# Designing a minibinder for an Oceanobacillus aldolase

The target is 2-dehydro-3-deoxyphosphooctonate aldolase from Oceanobacillus.

Target sequence: MAHNFYNGRICLNVLAADITNAKEIYEATDGHVLIGLLSSNYNSVHEALEDIKVYDKELDGAISLGLGGGNPEQWKMVADISREYQPRHINQVFPKVGYTRATVNHSQTMINSLVKPTGRPGFVDIATGPTNKDPIIVEVEAAIQLSKEMGGNSLKFFPMGGTSRLEEYEAVAEACAREGFYLEPTGGIDVQNSSQIMEIALRAGVKKVIPHVYSSIIDASTGRTKLEDVQSIYHFVKQLGDQYGE

Starting binder: SKKEEFLFMFEEALEAFLEKNIGKKPKKFSKAYSEFMDEMKKRFKEQFGGEDPDEFFKKYLKN

This is the structural model for those sequences.
Amino acid sequence: MAHNFYNGRICLNVLAADITNAKEIYEATDGHVLIGLLSSNYNSVHEALEDIKVYDKELDGAISLGLGGGNPEQWKMVADISREYQPRHINQVFPKVGYTRATVNHSQTMINSLVKPTGRPGFVDIATGPTNKDPIIVEVEAAIQLSKEMGGNSLKFFPMGGTSRLEEYEAVAEACAREGFYLEPTGGIDVQNSSQIMEIALRAGVKKVIPHVYSSIIDASTGRTKLEDVQSIYHFVKQLGDQYGE
Amino acid sequence: SKKEEFLFMFEEALEAFLEKNIGKKPKKFSKAYSEFMDEMKKRFKEQFGGEDPDEFFKKYLKN
């Protein structure tokens, strides 16, 4: 996982339409990337593992195992896959982080804990599990302490809304920095705002930032992640990683 | 605000759309994306009294 972060600080998380698209992205980012594989795309653990085997070999394990749209019903599929293949990075609904840590049984796997914005700086909604009906609003530091106790490593802050609520995003980044926790800002990130969103987290003191950039860089006519957009964002990753490097 | 709430709903819906459609052949993906965006624009107009959705969605329409 350590070499996936440019200068120890920034690692992109992006989708790929297929293994060819994924390899182009991996090469263009010098391996400072995680390619998202979504549990919801598979009918079984076996089917997922067959696809994962191809991506694992070709990308030197640069895989982020995800739910698909934050779908809480996929939490078990994510965990079951991780039992058989220990990915570098896992996205999981907040209440199932502990189950997932125990299931993957591998201390090096980074577990990204899904929380939602509340509209209130300094607070997050941890009610991201399959049986959660109502918001469970807690201070960001409390969410981090609970995630740490469960063996989580980062917050997935989704849906962020790009730059629409920067005060709230900055408060999350500041809390992560104070707690020595990592951050994956998710939702509305594009080429134009990516540098600002990454820099807010780095300036707050977050040691590892994983900008999650899916929809905005996918070519609507083909469904492929656009290499030129990846290259543009990676240029900012290098600039900021050099500026805020360890 | 109600537009921010719409944006958050849209982001969740878009992620779910990608869940179902990533890896499809280009023509199928393109058609599904167009239909998804048309539905989102329709919902926007219904909620915001005929306000033009194109500015709100412009960064997703260039994709």

Every structure and binding outcome here is computed, not measured.

## Variant 1: L14Q/S30D

Binder L14 rests against target S215, and binder S30 against target S221. Is the L14Q/S30D variant predicted to be a stronger binder?

Result: No, it is predicted to be much weaker, with no reliable placement on the target. Losing a nonpolar contact or adding charge beside target S221 could be responsible. The start remains the running best.

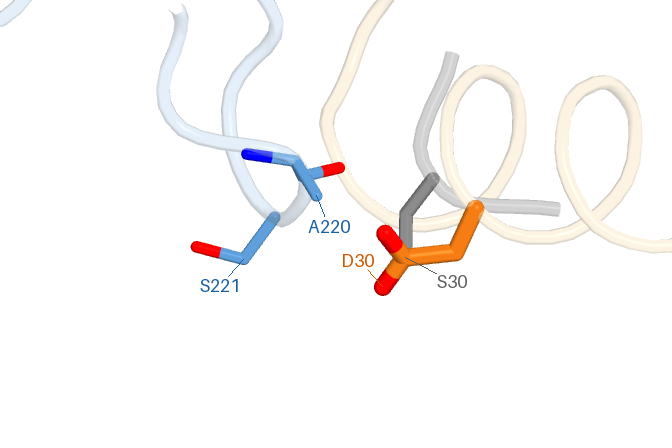
S30D near target A220 and S221, with the old side chain gray, the new one orange and target residues blue. Dashes in these pictures mark polar contacts in a single prediction; the text counts only contacts that most of the models share.

## Variant 2: L7Q/E11H/N63D

Binder L7 touches target G161, while E11 hydrogen-bonds to that glycine's backbone and meets target P159 and G187. Binder N63 hydrogen-bonds to target S215, I218 and K226. Statement: L7Q/E11H/N63D would impair recognition. True?

Result: True, predicted recognition suffers badly, and the mutations are dropped. The binding geometry becomes uncertain; disrupted hydrogen bonds or repulsion between binder D63 and target D190 may contribute.

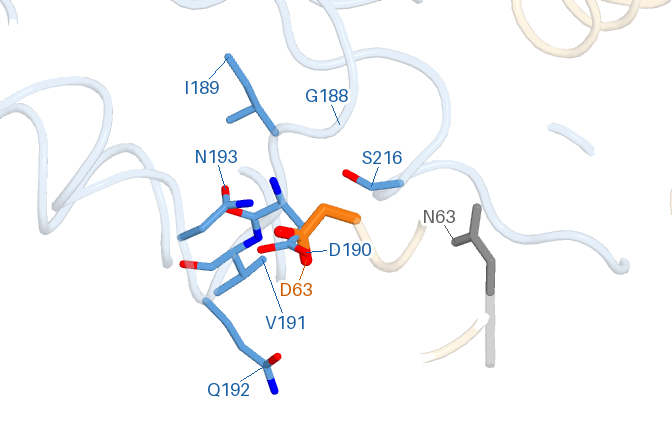
N63D overlaid on the earlier pose, near target G188, D190 and S216.

## Variant 3: E15D/F29Y/K62P

Binder E15 touches target F158 and Y214 and hydrogen-bonds to H212. Binder F29 lies along the target's I218–G223 loop, while K62 has no lasting partner. Does E15D/F29Y/K62P do anything to binding at all?

Result: Not really, it is predicted to be neutral, so the start stays. The binder shifts: D15 hydrogen-bonds to target S215, Y29 to the backbone of target A220 and G223, and P62 meets target S221. Lost contacts, including binder E4's salt bridge to target R165, may offset these gains.

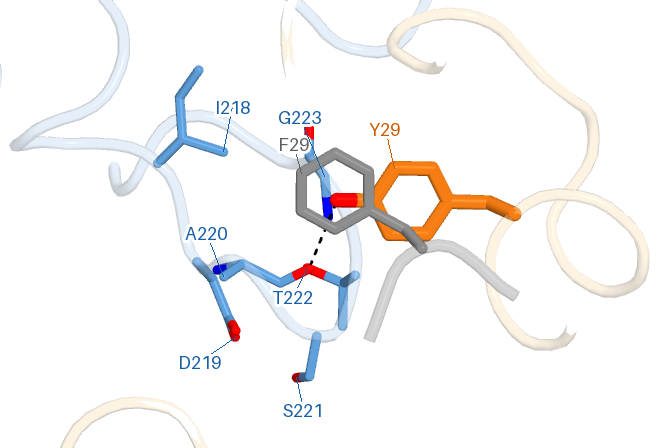
F29Y beside target residues I218 through G223.

## Variant 4: F8L/I22T

Binder F8 covers target P159, M160, G161 and R165; binder I22 meets target A16 and A17. Would F8L/I22T be a stronger or a weaker candidate?

Result: Much weaker, the prediction suggests, and it is discarded. No dependable complex emerges. Both mutations reduce nonpolar surface, which may loosen the first helix at both ends.

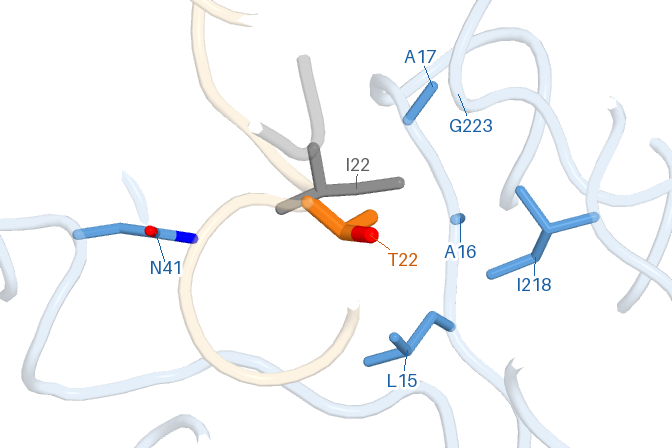
I22T near target L15, A16 and A17.

## Variant 5: A13F/A16L/M37F

Binder A16 grazes target G69, while binder A13 and M37 make no consistent contact. Is A13F/A16L/M37F neutral as far as binding goes?

Result: Yes, it is modelled as neutral, and the start is kept. Binder L16 only brushes target G68 and G69, and neither phenylalanine engages the target, so the extra bulk probably adds little interface.

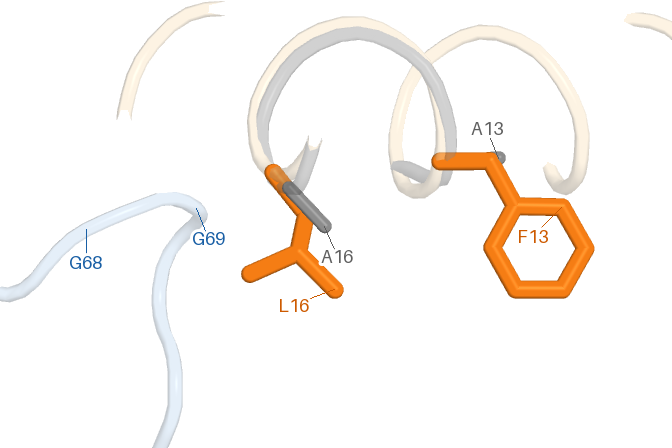
A16L and A13F, with target G68 and G69.

## Variant 6: F8I/L18A/S30G

Binder F8 meets target P159–G161 and R165, L18 lies against target Y214, S215 and I218, and S30 touches target S221. Is F8I/L18A/S30G predicted to be a stronger binder?

Result: Yes, stronger by prediction, and it becomes the running best. Binder I8 retains target R165, A18 retains target S215, and G30 skims target A220 and S221. Binder E15 gains a hydrogen bond to target S215 and E19 reaches target Y214, although binder E4, L7 and E11 lose contacts. Smaller side chains may let the first helix settle differently, but no single mutation can be credited.

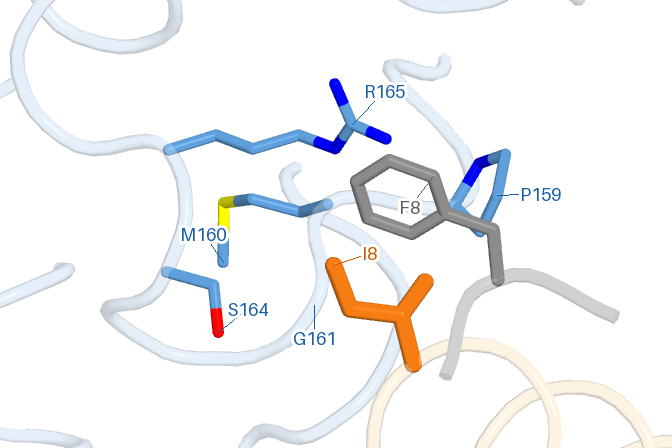
F8I near target P159, S164 and R165.

## Variant 7: A18L/G23D/P26N

Binder A18 touches target S215, G23 grazes target A17, and P26 rests on target T222. Statement: A18L/G23D/P26N would impair recognition. True?

Result: True, predicted recognition falls sharply, so variant 6 stands. The binder cannot be placed reliably. The start accommodated L18, so losing the glycine and proline that likely shape the turn into the second helix may matter more.

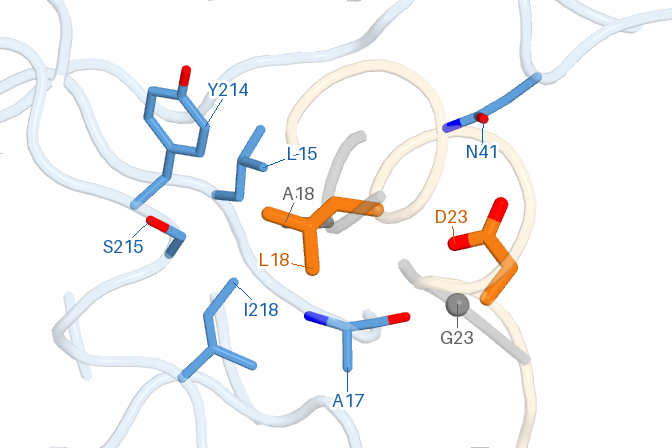
A18L and G23D near target A17, Y214 and S215.

## Variant 8: E11D/G23F/Y33N

Binder E11 contacts target G188, G23 brushes target A17, and Y33 leans on target A220. Does E11D/G23F/Y33N affect binding at all?

Result: Yes, it greatly weakens predicted binding and is set aside. No clear docking arrangement remains. Phenylalanine may crowd the binder's turn, and asparagine may not replace the aromatic contact with target A220.

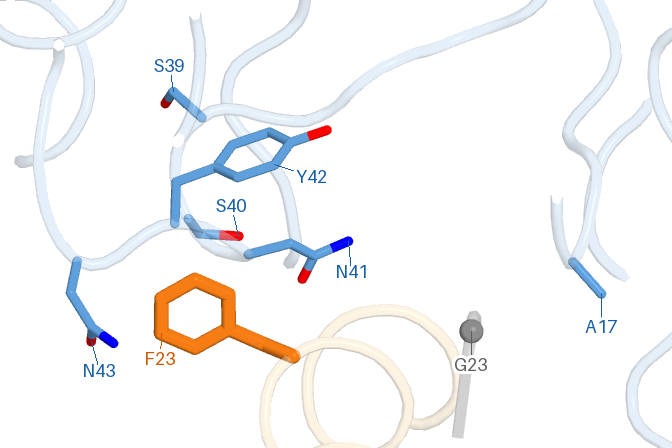
G23F overlaid on the earlier pose, near target A17, S40 and N41.

## Variant 9: E15F/G30S

Binder E15 touches target F158 and Y214 and hydrogen-bonds to S215; binder G30 skims target A220 and S221. Would E15F/G30S be a stronger or a weaker candidate?

Result: Far weaker, by prediction, with no trustworthy pose, and it is not kept. The start tolerated S30, so suspicion falls on binder F15, which is bulky and has no side-chain group to accept that hydrogen bond.

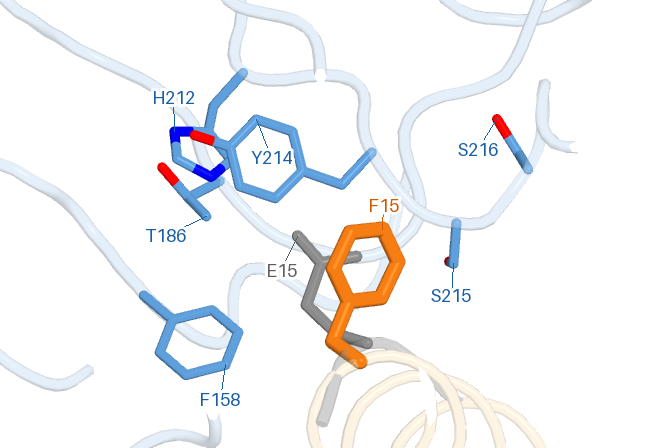
E15F overlaid on the earlier pose, among target F158, H212, Y214 and S215.

## Variant 10: E15R/K59Y

Binder E15 hydrogen-bonds to target S215, and binder K59 forms a salt bridge with target D190. Is E15R/K59Y a neutral change for binding?

Result: No, it is predicted to be highly detrimental, leaving variant 6 in place. The placement is unresolved. Arginine may be too long or unsuitably charged for this site, and tyrosine cannot preserve the salt bridge.

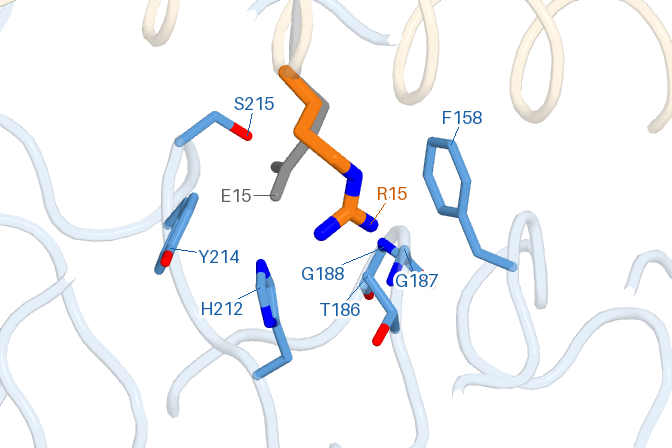
E15R overlaid on the earlier pose, near target F158, H212 and S215.

## Variant 11: E15D/E19S/K62L

Binder E15 engages target F158, Y214 and S215. Binder E19 touches target L38, G68 and Y214 and hydrogen-bonds to the backbone of G69 and G70. Binder K62 sits near the similarly charged target K226. Is E15D/E19S/K62L predicted to bind more strongly?

Result: No, it is predicted to bind far more weakly and is dropped. Binder D15 keeps only target F158, S19 keeps target G68 and G69, and L62 meets target A220. The shortened side chains apparently lack the reach to span this site.

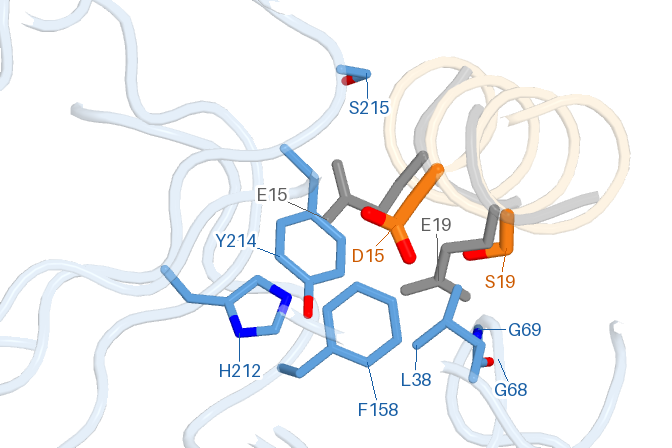
E19S and E15D near target G68, G69, F158 and Y214.

## Variant 12: K59E/K62Y

Binder K59 pairs with target D190, while binder K62 lies close to target K226. Statement: K59E/K62Y would impair recognition. True?

Result: True, computed recognition is much poorer, so variant 6 stays. Neither new residue holds a target contact. Replacing a salt-bridging lysine with an acid plausibly costs more than removing repulsion from target K226 saves.

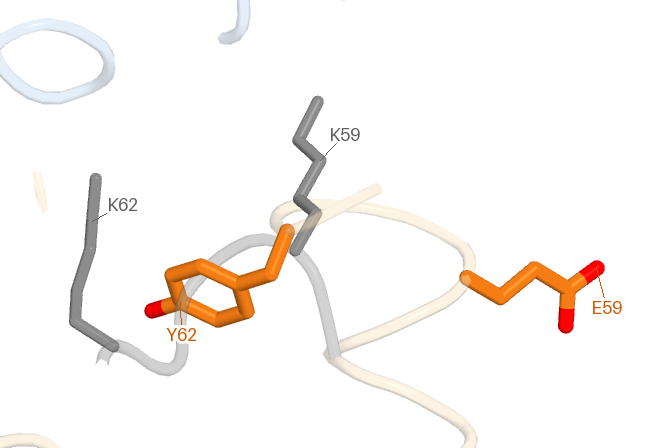
K62Y and K59E, with the old binder overlaid on the new pose and no target residue close enough to draw.

## Variant 13: F29Y/K62P

Binder F29 rests against target I218, A220, T222 and G223, and binder K62 neighbours target K226. Does F29Y/K62P do anything to binding?

Result: Yes, it strengthens predicted binding and becomes the running best. Binder Y29 keeps the same partners, and P62 has no persistent contact. Relief of charge repulsion may help, though neither mutation is isolated. The pair gave no net gain in variant 3, which included E15D and lacked variant 6's mutations.

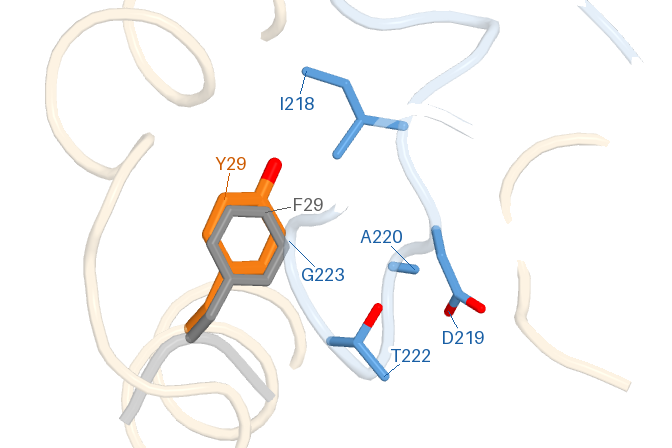
F29Y beside target I218, A220, T222 and G223.

## Variant 14: E19N/P26S

Binder E19 touches target L38, G68 and Y214 and hydrogen-bonds to G69's backbone; binder P26 meets target T222. Would E19N/P26S be a stronger or a weaker candidate?

Result: Much weaker in the prediction, so variant 13 stands. No convincing binding mode appears. Asparagine may fall short of glutamate's partners, and serine may loosen the start of the second helix.

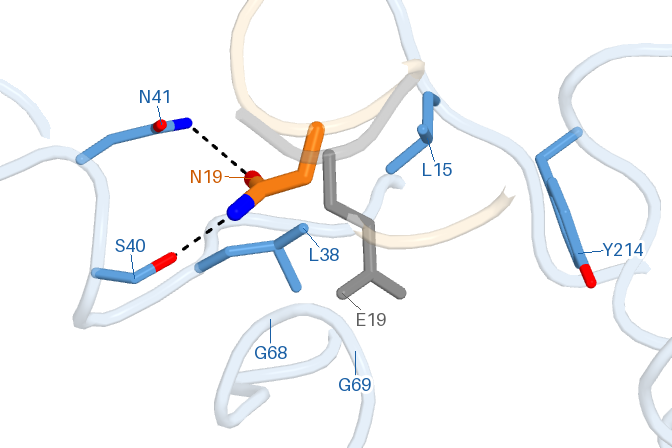
E19N near target L38, G68, G69 and Y214.

## Variant 15: E11D/A13K/E51D

Binder E11 now only grazes target G161, G162 and G188; binder A13 and E51 have no regular partners. Is E11D/A13K/E51D neutral for binding?

Result: Yes, it is predicted to be neutral and is not adopted. Binder D11 remains peripheral, while K13 and D51 stay unengaged. This tolerance suggests that variant 8 suffered mainly from G23F or Y33N.

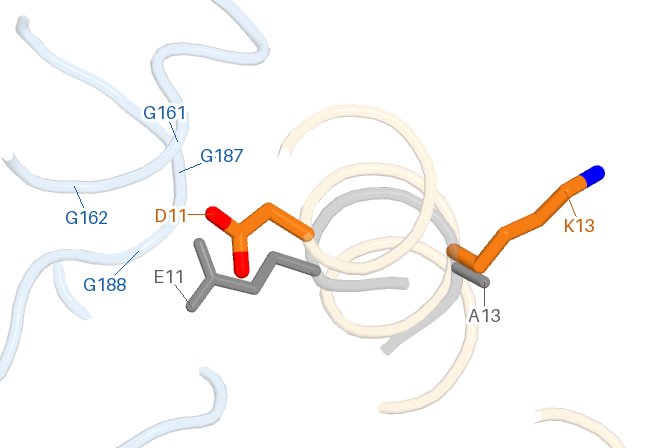
E11D and A13K, with target G161, G162, G187 and G188.

## What this target wants from a binder

The best design is variant 13, carrying F8I/L18A/F29Y/S30G/K62P, and it is predicted to bind far better than the start.

Final binder: SKKEEFLIMFEEALEAFAEKNIGKKPKKYGKAYSEFMDEMKKRFKEQFGGEDPDEFFKKYLPN

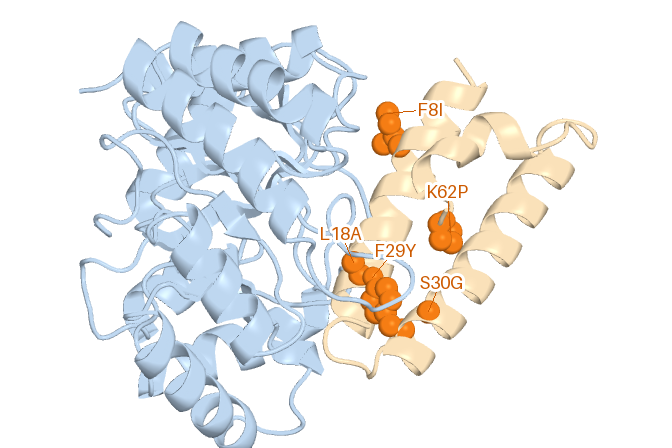
The final complex, with the target pale blue, the binder pale orange and side chains that differ from the start as orange spheres.

The predictions favor long acidic side chains on the binder's first helix: E15 reaching target F158 and S215, and E19 reaching target L38, G68, G69 and Y214. Binder I8 and E12 meet the target around P159, L14 and a small A18 flank target S215, and nonpolar I22 covers target L15–A17.

Along the target's I218–G223 loop, they favor binder P26, aromatic Y29 and Y33, and a small G30. Near the binder's end, the preferred design keeps positive K59 opposite target D190 and has an uncharged proline at 62.

They argue against shortening both glutamates, placing bulky residues at binder positions 15 or 23, losing the salt bridge, or swapping nonpolar contacts for polar ones. Extra bulk at binder positions 13, 16 and 37 brings no predicted gain. Because every variant combines mutations, these preferences for individual positions remain inferences.